# Substitutions in a minibinder against a bacterial Fido domain protein

Target, a bacterial Fido domain-containing protein: MQPKFLTIDQVIALHKLQIDKFGGSHGVKDDGLLLSALAQPESGFGEECFHKDLYEMAATYLSHLVKNHAFHDGNKRIAALTASVFLQVNGLKVTADEDEFEKLVLDAAQSLKTKEEIADFFRKNTSPYPTIS

Starting binder, 84 residues: MTKEELIEILKKMFGGNPELAKNFLPFLEELVKLVAQFNFPDDEDLSEEERKKRKEKAREKFKEDMDDIMAELMKILLQIMEQQ

Computed backbone of the complex, before any changes:
Amino acid sequence: MQPKFLTIDQVIALHKLQIDKFGGSHGVKDDGLLLSALAQPESGFGEECFHKDLYEMAATYLSHLVKNHAFHDGNKRIAALTASVFLQVNGLKVTADEDEFEKLVLDAAQSLKTKEEIADFFRKNTSPYPTIS
Amino acid sequence: MTKEELIEILKKMFGGNPELAKNFLPFLEELVKLVAQFNFPDDEDLSEEERKKRKEKAREKFKEDMDDIMAELMKILLQIMEQQ
């Protein structure tokens, strides 16, 4: 079963929601950087993705979105939200402590966390919910 | 649109599985809390004390805006679930 990935339009909608409710400057600064960041979790050959589990895909979302600065504002916010939405729509509930998750995002923005360390954080801070069908 | 109407839409999308639809609302509520957590501009270099103050403010505003945030986030999540 293929993971459910987020489209550029869906990520833009999530970003707009955060800016509308909590402030900052609207808009995509660089569409190419945004497309590039969103393509990375899907990267793979054949029927298997290069990222063999959902945690590595979520870490890829977070790492690229937080560093690419594709939006005028809210890049840390959208990086965290996009990774969490991806995990949740693929059956993994995020259970992380709020302060620990914020620190992870701040560290990732400063290149103080590798993608593998981010993936390990998600492995320790998610719970599966009952599978359907 | 009401919560009950959204639940009926989710039931149709998940093939009438009421446990999945029922469990989806708690996940939506968790994501709404995440949206509220990062309520400061990205480029500000904030002290730990100032971050805590902004988180407290965000939690108060979250209570005021919860239904709106939930409705908008639900629309996005439904689109993701339908496209696959």

The site combined a largely hydrophobic surface (target L14, L17, F22, L81, V85 and F101) with basic K21, K76 and R77 and acidic E98, D99 and E102. The binder met it with helices 2 and 3, the loop between them and its C-terminal tail. All structures and binding effects here were computed, and none were measured.

Each variant was compared with the parent sequence, the best design up to that point. Substitutions always refer to the binder.

## 1. L20F, V35A, F40M

Binder L20 lay against target I132, V35 against F22 and L81, and F40 against E102, with a backbone hydrogen bond to R77. Predicted affinity was lower, so the parent stayed. F20 found no lasting contact, A35 only grazed its partners, and M40 kept just the backbone bond. Reduced hydrophobic packing was a plausible cause.

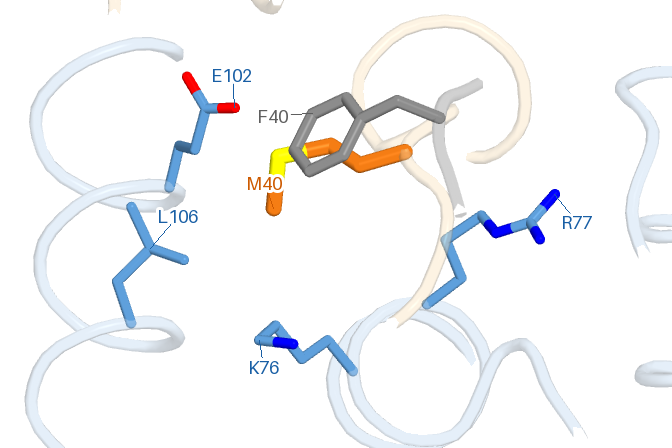
F40M near target K76, R77, E102 and L106, with the old side chain gray, the new one orange and target residues blue. The close-ups each come from a single predicted structure, whose polar contacts are dashed; the description keeps to bonds found in a majority of the models.

## 2. R59Q, K61E

Binder R59 formed a salt bridge with target E98, while K61 brushed K21. Predicted affinity was essentially unchanged, and the parent was retained. Neither new residue held a contact, but binder K55 picked up E98, perhaps compensating for the lost bridge.

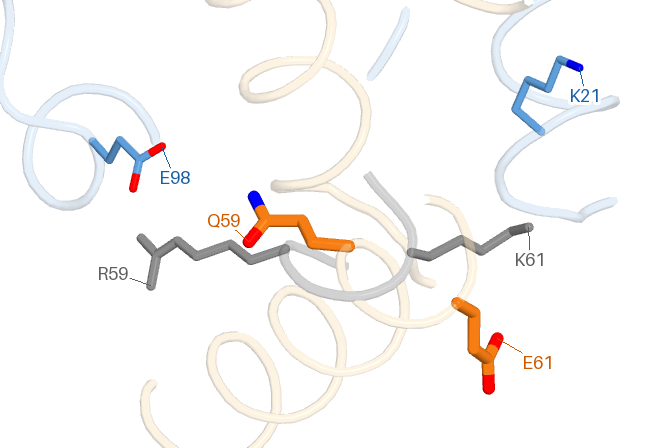
R59Q and K61E with target K21 and E98.

## 3. N23R, F38V, R51H

Binder N23 grazed target P130, F38 packed against R77, A80, E102 and V105, and R51 paired with E102. The combination was computed to be favorable and became the parent sequence. R23 hydrogen-bonded to the target's T131 backbone, V38 settled against A80, L81 and F101, and H51 had no stable partner. Binder F40 also reached target F101. The small valine may have fitted this hydrophobic patch better, though its effect was not isolated.

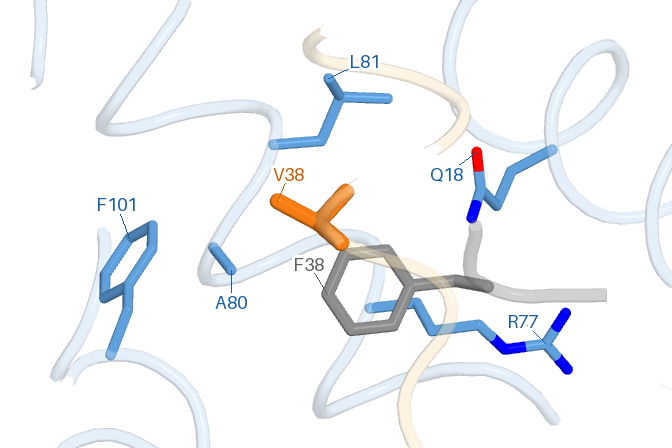
F38V near target R77, A80, L81 and F101, with the old binder overlaid on the new pose.

## 4. L20K, F27L, E30D

Binder L20 touched target I132, and E30 touched K93 and Y129. F27 covered Q88, V89, Y129 and I132, with a backbone bond to Q88. Predicted affinity was higher, and all three substitutions were carried forward. K20 left the interface and L27 kept only Q88 and Y129, but D30 added a salt bridge to K93 and a hydrogen bond to Y129. The shorter acid may have been better placed, outweighing the lost contacts.

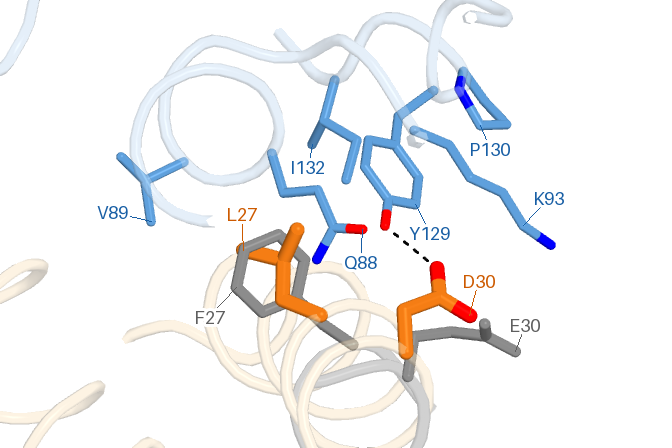
F27L and E30D among target Q88, V89, K93, Y129 and I132.

## 5. N39A, M81V

Binder N39 rested on target F22, and M81 skimmed K4. This pair raised predicted affinity and entered the parent sequence. A39 stayed on F22, while binder V81 and Q83 both gained backbone hydrogen bonds to target K4. A small nonpolar group beside the aromatic ring, a better-seated tail, or both could have helped.

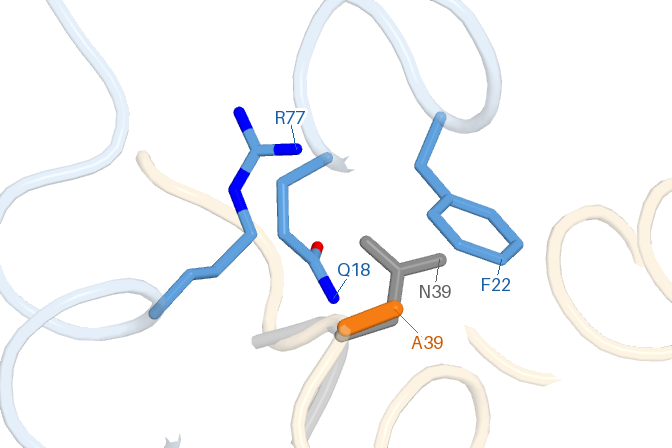
N39A beside target Q18, F22 and R77.

## 6. A39E, R59E, I80V

Binder A39 contacted target F22, R59 bridged to E98, and I80 sat among L6, Q10 and V89. Predicted affinity was much lower, and the variant was dropped. E39 traded F22 for a salt bridge with R77, while binder V38 lost target A80 and L81. E59 had no partner, and V80 kept the same neighbors. Disturbed packing, or repulsion between binder E59 and target E98, may have outweighed the new bridge.

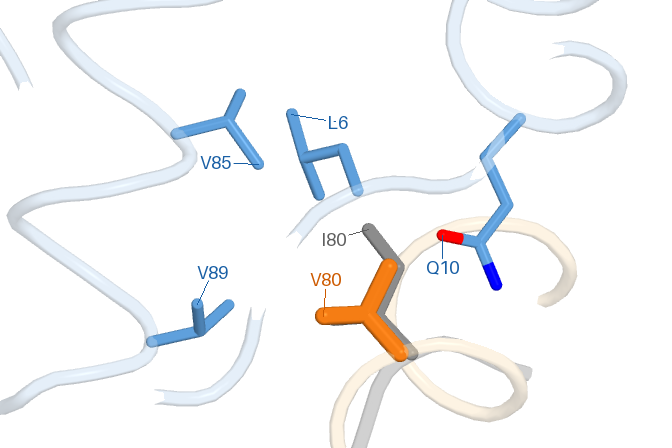
I80V with target L6, Q10, V85 and V89.

## 7. L27V, K61F, D68E

In this parent, binder L27 touched target Y129, K61 lay along K21 and F22, and D68 paired with K21. The substitutions were computed to be unfavorable and were not kept. V27 contacted Q88 and Y129, and E68 preserved the bridge, but F61 only brushed K21. Helix 3 may have sat less well, since binder E72 also lost target L17.

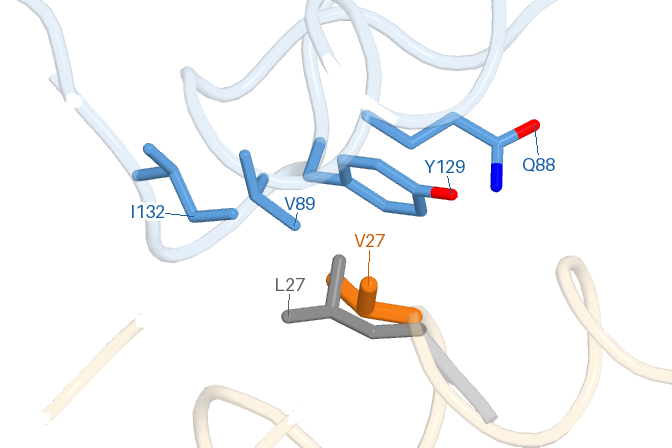
L27V near target Q88, V89, Y129 and I132.

## 8. Q37Y, L73F

Binder Q37 leaned on target E98, and L73 on L17. The parent remained, as predicted affinity fell sharply. Y37 hydrogen-bonded to the target backbone at A96, D97 and E98 and reached F101, while F73 spread across L14, L17 and V85. These gains did not explain the result, although the rings may have displaced other packing: binder D30 lost some contact with target Y129, and V35 with L81.

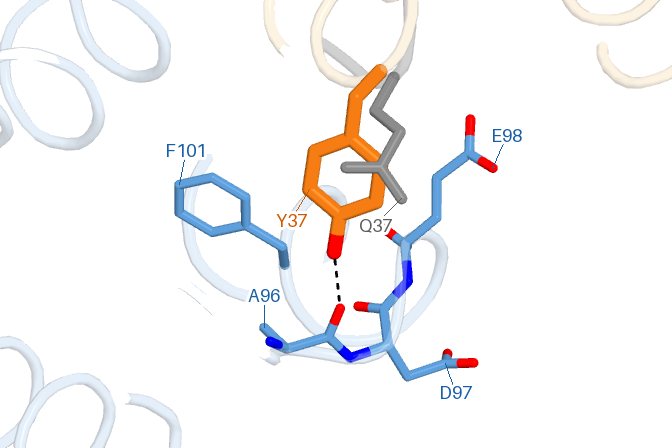
Q37Y alongside target A96, D97, E98 and F101.

## 9. L27Y, H51K, I80N

Binder L27 packed against target Y129, H51 hydrogen-bonded to E102, and I80 contacted L6, Q10 and V89. This set was computed to be strongly unfavorable and was discarded. Y27 added I132, but K51 held no contact, and N80 made only a hydrogen bond to Q10. A polar amide was probably a poor match for hydrophobic L6 and V89.

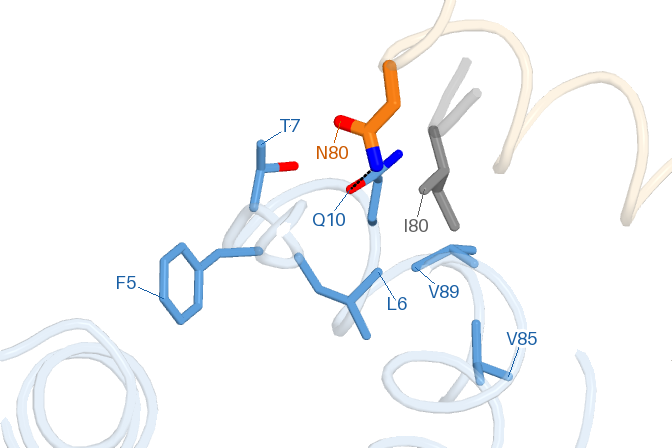
I80N amid target L6, Q10, V85 and V89.

## 10. L27F, I69M, Q79K

Binder L27 met target Y129, I69 lay on L17 and K21, and Q79 grazed Q10. A large drop in predicted affinity left the parent in place. F27 again reached Q88, V89 and I132, M69 shifted from L17 toward F22, and K79 had no lasting partner. Binder D42 and V81 lost backbone bonds, suggesting that the wider contact at position 27 did not offset disruption elsewhere.

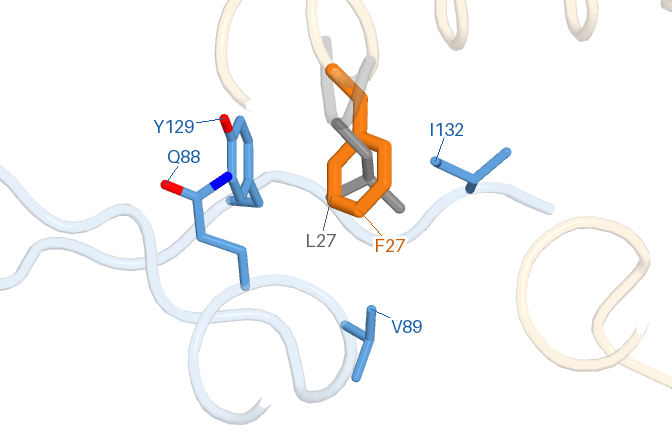
L27F with target Q88, V89, Y129 and I132.

## 11. R23N, K55R, R59K

Binder R23 touched target I132, K55 bridged to E98, D99 and E102, and R59 bridged to E98. Predicted affinity was lower, and none of the three was adopted. R55 and K59 preserved every one of those salt bridges, whereas N23 only skimmed T131 and I132. The shorter reach at position 23, or altered bridge geometry, may have been responsible.

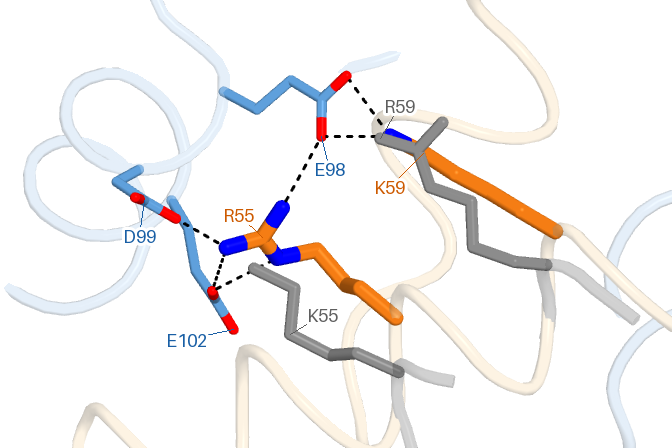
K55R and R59K facing target E98, D99 and E102.

## 12. L31I, V38F, E60K

Binder L31 lightly touched target L81, V85 and Q88, V38 packed against A80, L81 and F101, and E60 had no stable contact. The variant was set aside with much lower predicted affinity. I31 engaged V85 and K60 remained free. F38 lost L81, and neighboring binder F40 lost target A80 and V105. As variant 3 also suggested, a ring at position 38 may have crowded F40.

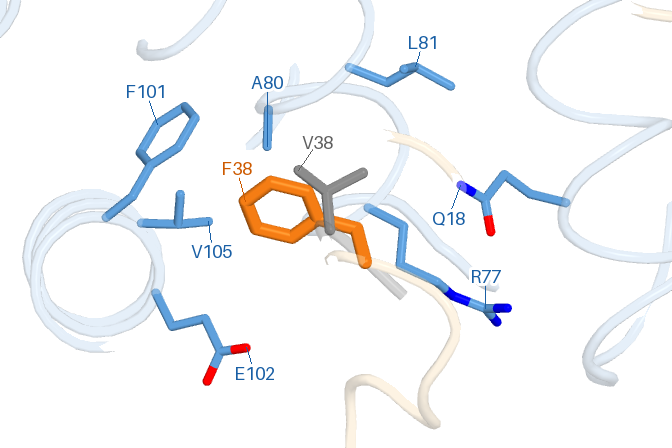
V38F near target A80, L81, F101 and V105.

## 13. K55Y, Q83H

Binder K55 paired with target E98, D99 and E102, while Q83 hydrogen-bonded to K4, F5 and Q10. The pair was computed to be unfavorable, so the parent stood. Y55 only grazed the acidic cluster, H83 held no contact, and binder V81 lost its bond to target K4. Two polar anchors had gone, and either loss could have mattered.

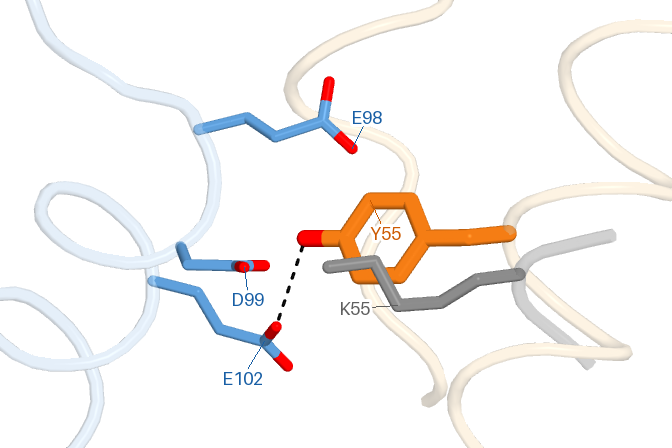
K55Y opposite target E98, D99 and E102.

## 14. V35I, F62Y, I80M

Binder V35 touched target F22 and L81 and made a backbone bond to Q18. F62 also met F22, and I80 contacted L6, Q10 and V89. Predicted affinity was far lower, and the parent was kept. I35 and M80 retained their partners, but Y62 largely withdrew from F22 and binder V81 lost its bond to target K4. These modest differences did not fully explain so large a drop.

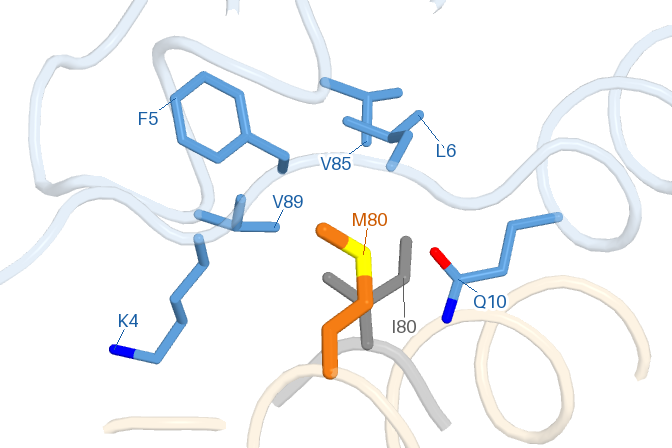
I80M among target K4, L6, Q10 and V89.

## 15. L34R, E72Y

Binder L34 lay against target S84, and E72 against L17. The substitutions were computed to be about neutral and were not carried forward. R34 hydrogen-bonded to the target backbone at V94 and A96 and touched F101. Y72 kept L17 and bonded to the A13 backbone. The cost of removing water from these polar groups may have canceled their new bonds.

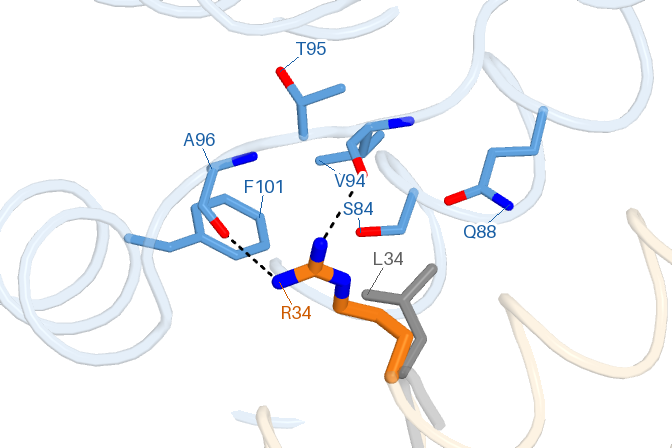
L34R near target S84, V94, A96 and F101.

## 16. L34V, A39I, R59A

Binder L34 contacted target S84, A39 contacted F22, and R59 paired with E98. Predicted affinity declined, leaving the parent unchanged. V34 and I39 kept their partners, while A59 had none. Variant 2 had tolerated losing that bridge, so crowding by I39 was a plausible contributor: binder V35, V38 and A58 lost contacts with target Q18, L81 and F22, respectively.

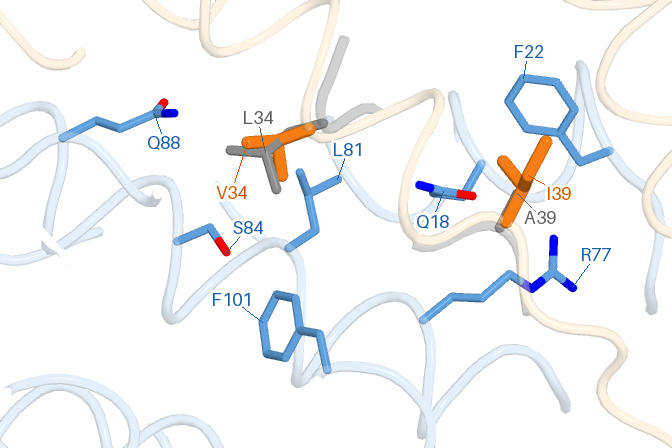
L34V and A39I with target Q18, F22, L81 and S84.

## 17. D42R, I69Q, I76T

Binder D42, though near acidic target D73, hydrogen-bonded to G74 and K76 and bridged to R77. I69 touched L17 and K21, and I76 touched A13 and L14. The combination was computed to be highly unfavorable and was dropped. R42 paired with D73 but gave up the other bonds, and binder E44 lost its bridge to target K76. Q69 kept its neighbors, and T76 kept only L14. The charge reversal and the more polar helix face probably both carried a cost.

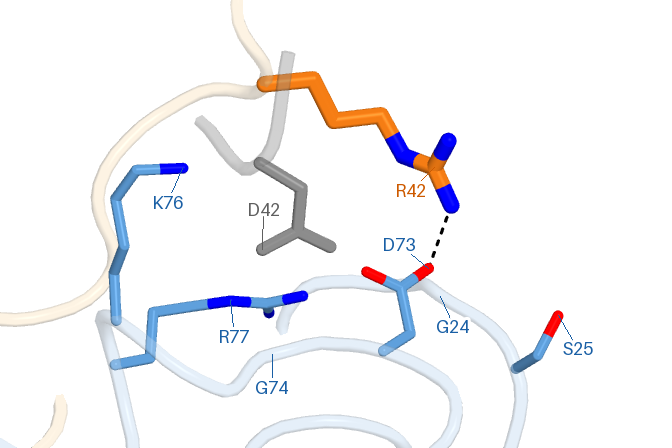
D42R beside target D73, G74, K76 and R77.

## 18. L31E, A58L, I69L

Binder L31 skimmed target L81, V85 and Q88, A58 touched F22, and I69 lay on L17 and K21. With predicted affinity much lower, the parent was retained. E31 hydrogen-bonded to Q88 but also pressed against V85, where a charge was probably costly. L58 and L69 kept their partners, while binder Q83 lost its bonds to target K4 and F5.

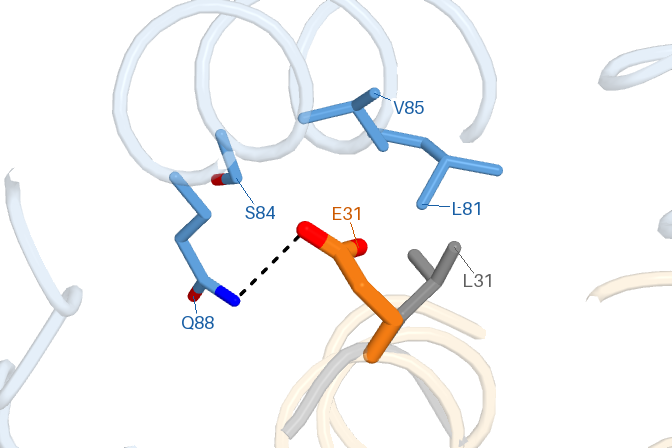
L31E near target L81, S84, V85 and Q88.

## 19. F40M, E44D

Binder F40 spanned target K76, R77, A80, E102 and V105, while E44 bridged to K76 and touched L106. Predicted affinity barely moved, and the parent stayed. M40 retained K76, E102 and V105, and D44 kept the bridge. A long hydrophobe and an acid apparently sufficed here, hinting that the other substitutions in variant 1 had contributed to its decline.

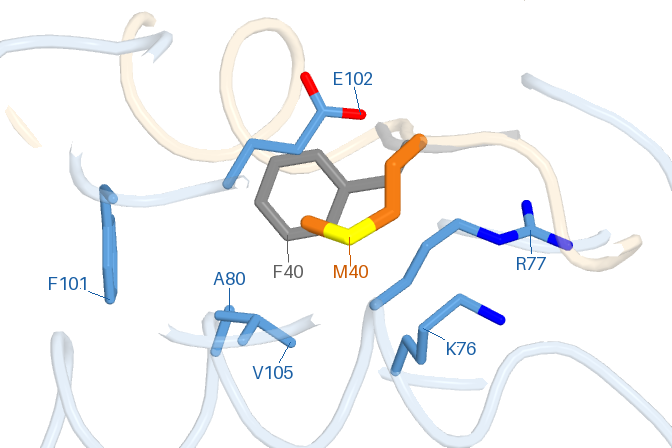
F40M among target K76, R77, A80, E102 and V105.

## What the target wants from a binder

The best design, variant 5: MTKEELIEILKKMFGGNPEKAKRFLPLLEDLVKLVAQVAFPDDEDLSEEEHKKRKEKAREKFKEDMDDIMAELMKILLQIVEQQ

It carried L20K, N23R, F27L, E30D, F38V, N39A, R51H and M81V. Its predicted affinity was much higher than at the start, and its interface was modelled with confidence.

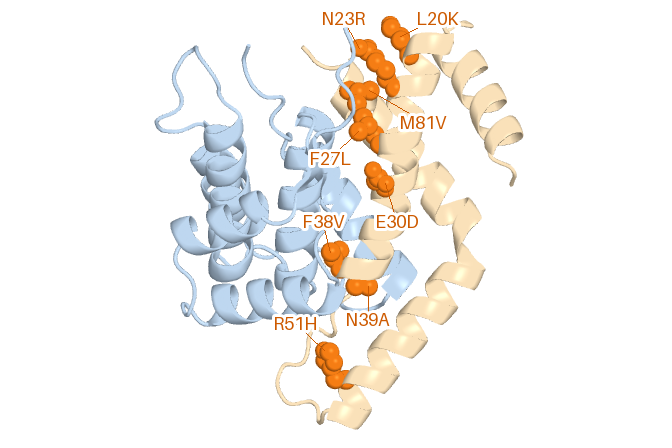
The final complex, with the target pale blue, the binder pale orange and side chains that differ from the start as orange spheres.

Because substitutions came in groups, preferences at single positions remained inferences. The predictions favored compact binder residues V35, V38 and A39 against target F22, A80, L81 and F101, with phenylalanine or methionine at binder position 40. They also favored a hydrophobic face on helix 3, with binder I69, L73, I76 and I80 along target L17, L14, L6 and V89. Every variant that replaced binder I69 or I80, even conservatively, had much lower predicted affinity.

Around this core, the predictions favored acids at binder positions 30, 42 and 44 for target K93, R77 and K76, lysine at 55 for the E98, D99 and E102 cluster, and glutamine at 83 for K4, F5 and Q10. They argued against aromatic rings at binder positions 27 and 38, bulk at 39, an acid at 31, a positive charge at 42 and polar residues on the hydrophobic face. Extra contacts alone did not reliably raise predicted affinity.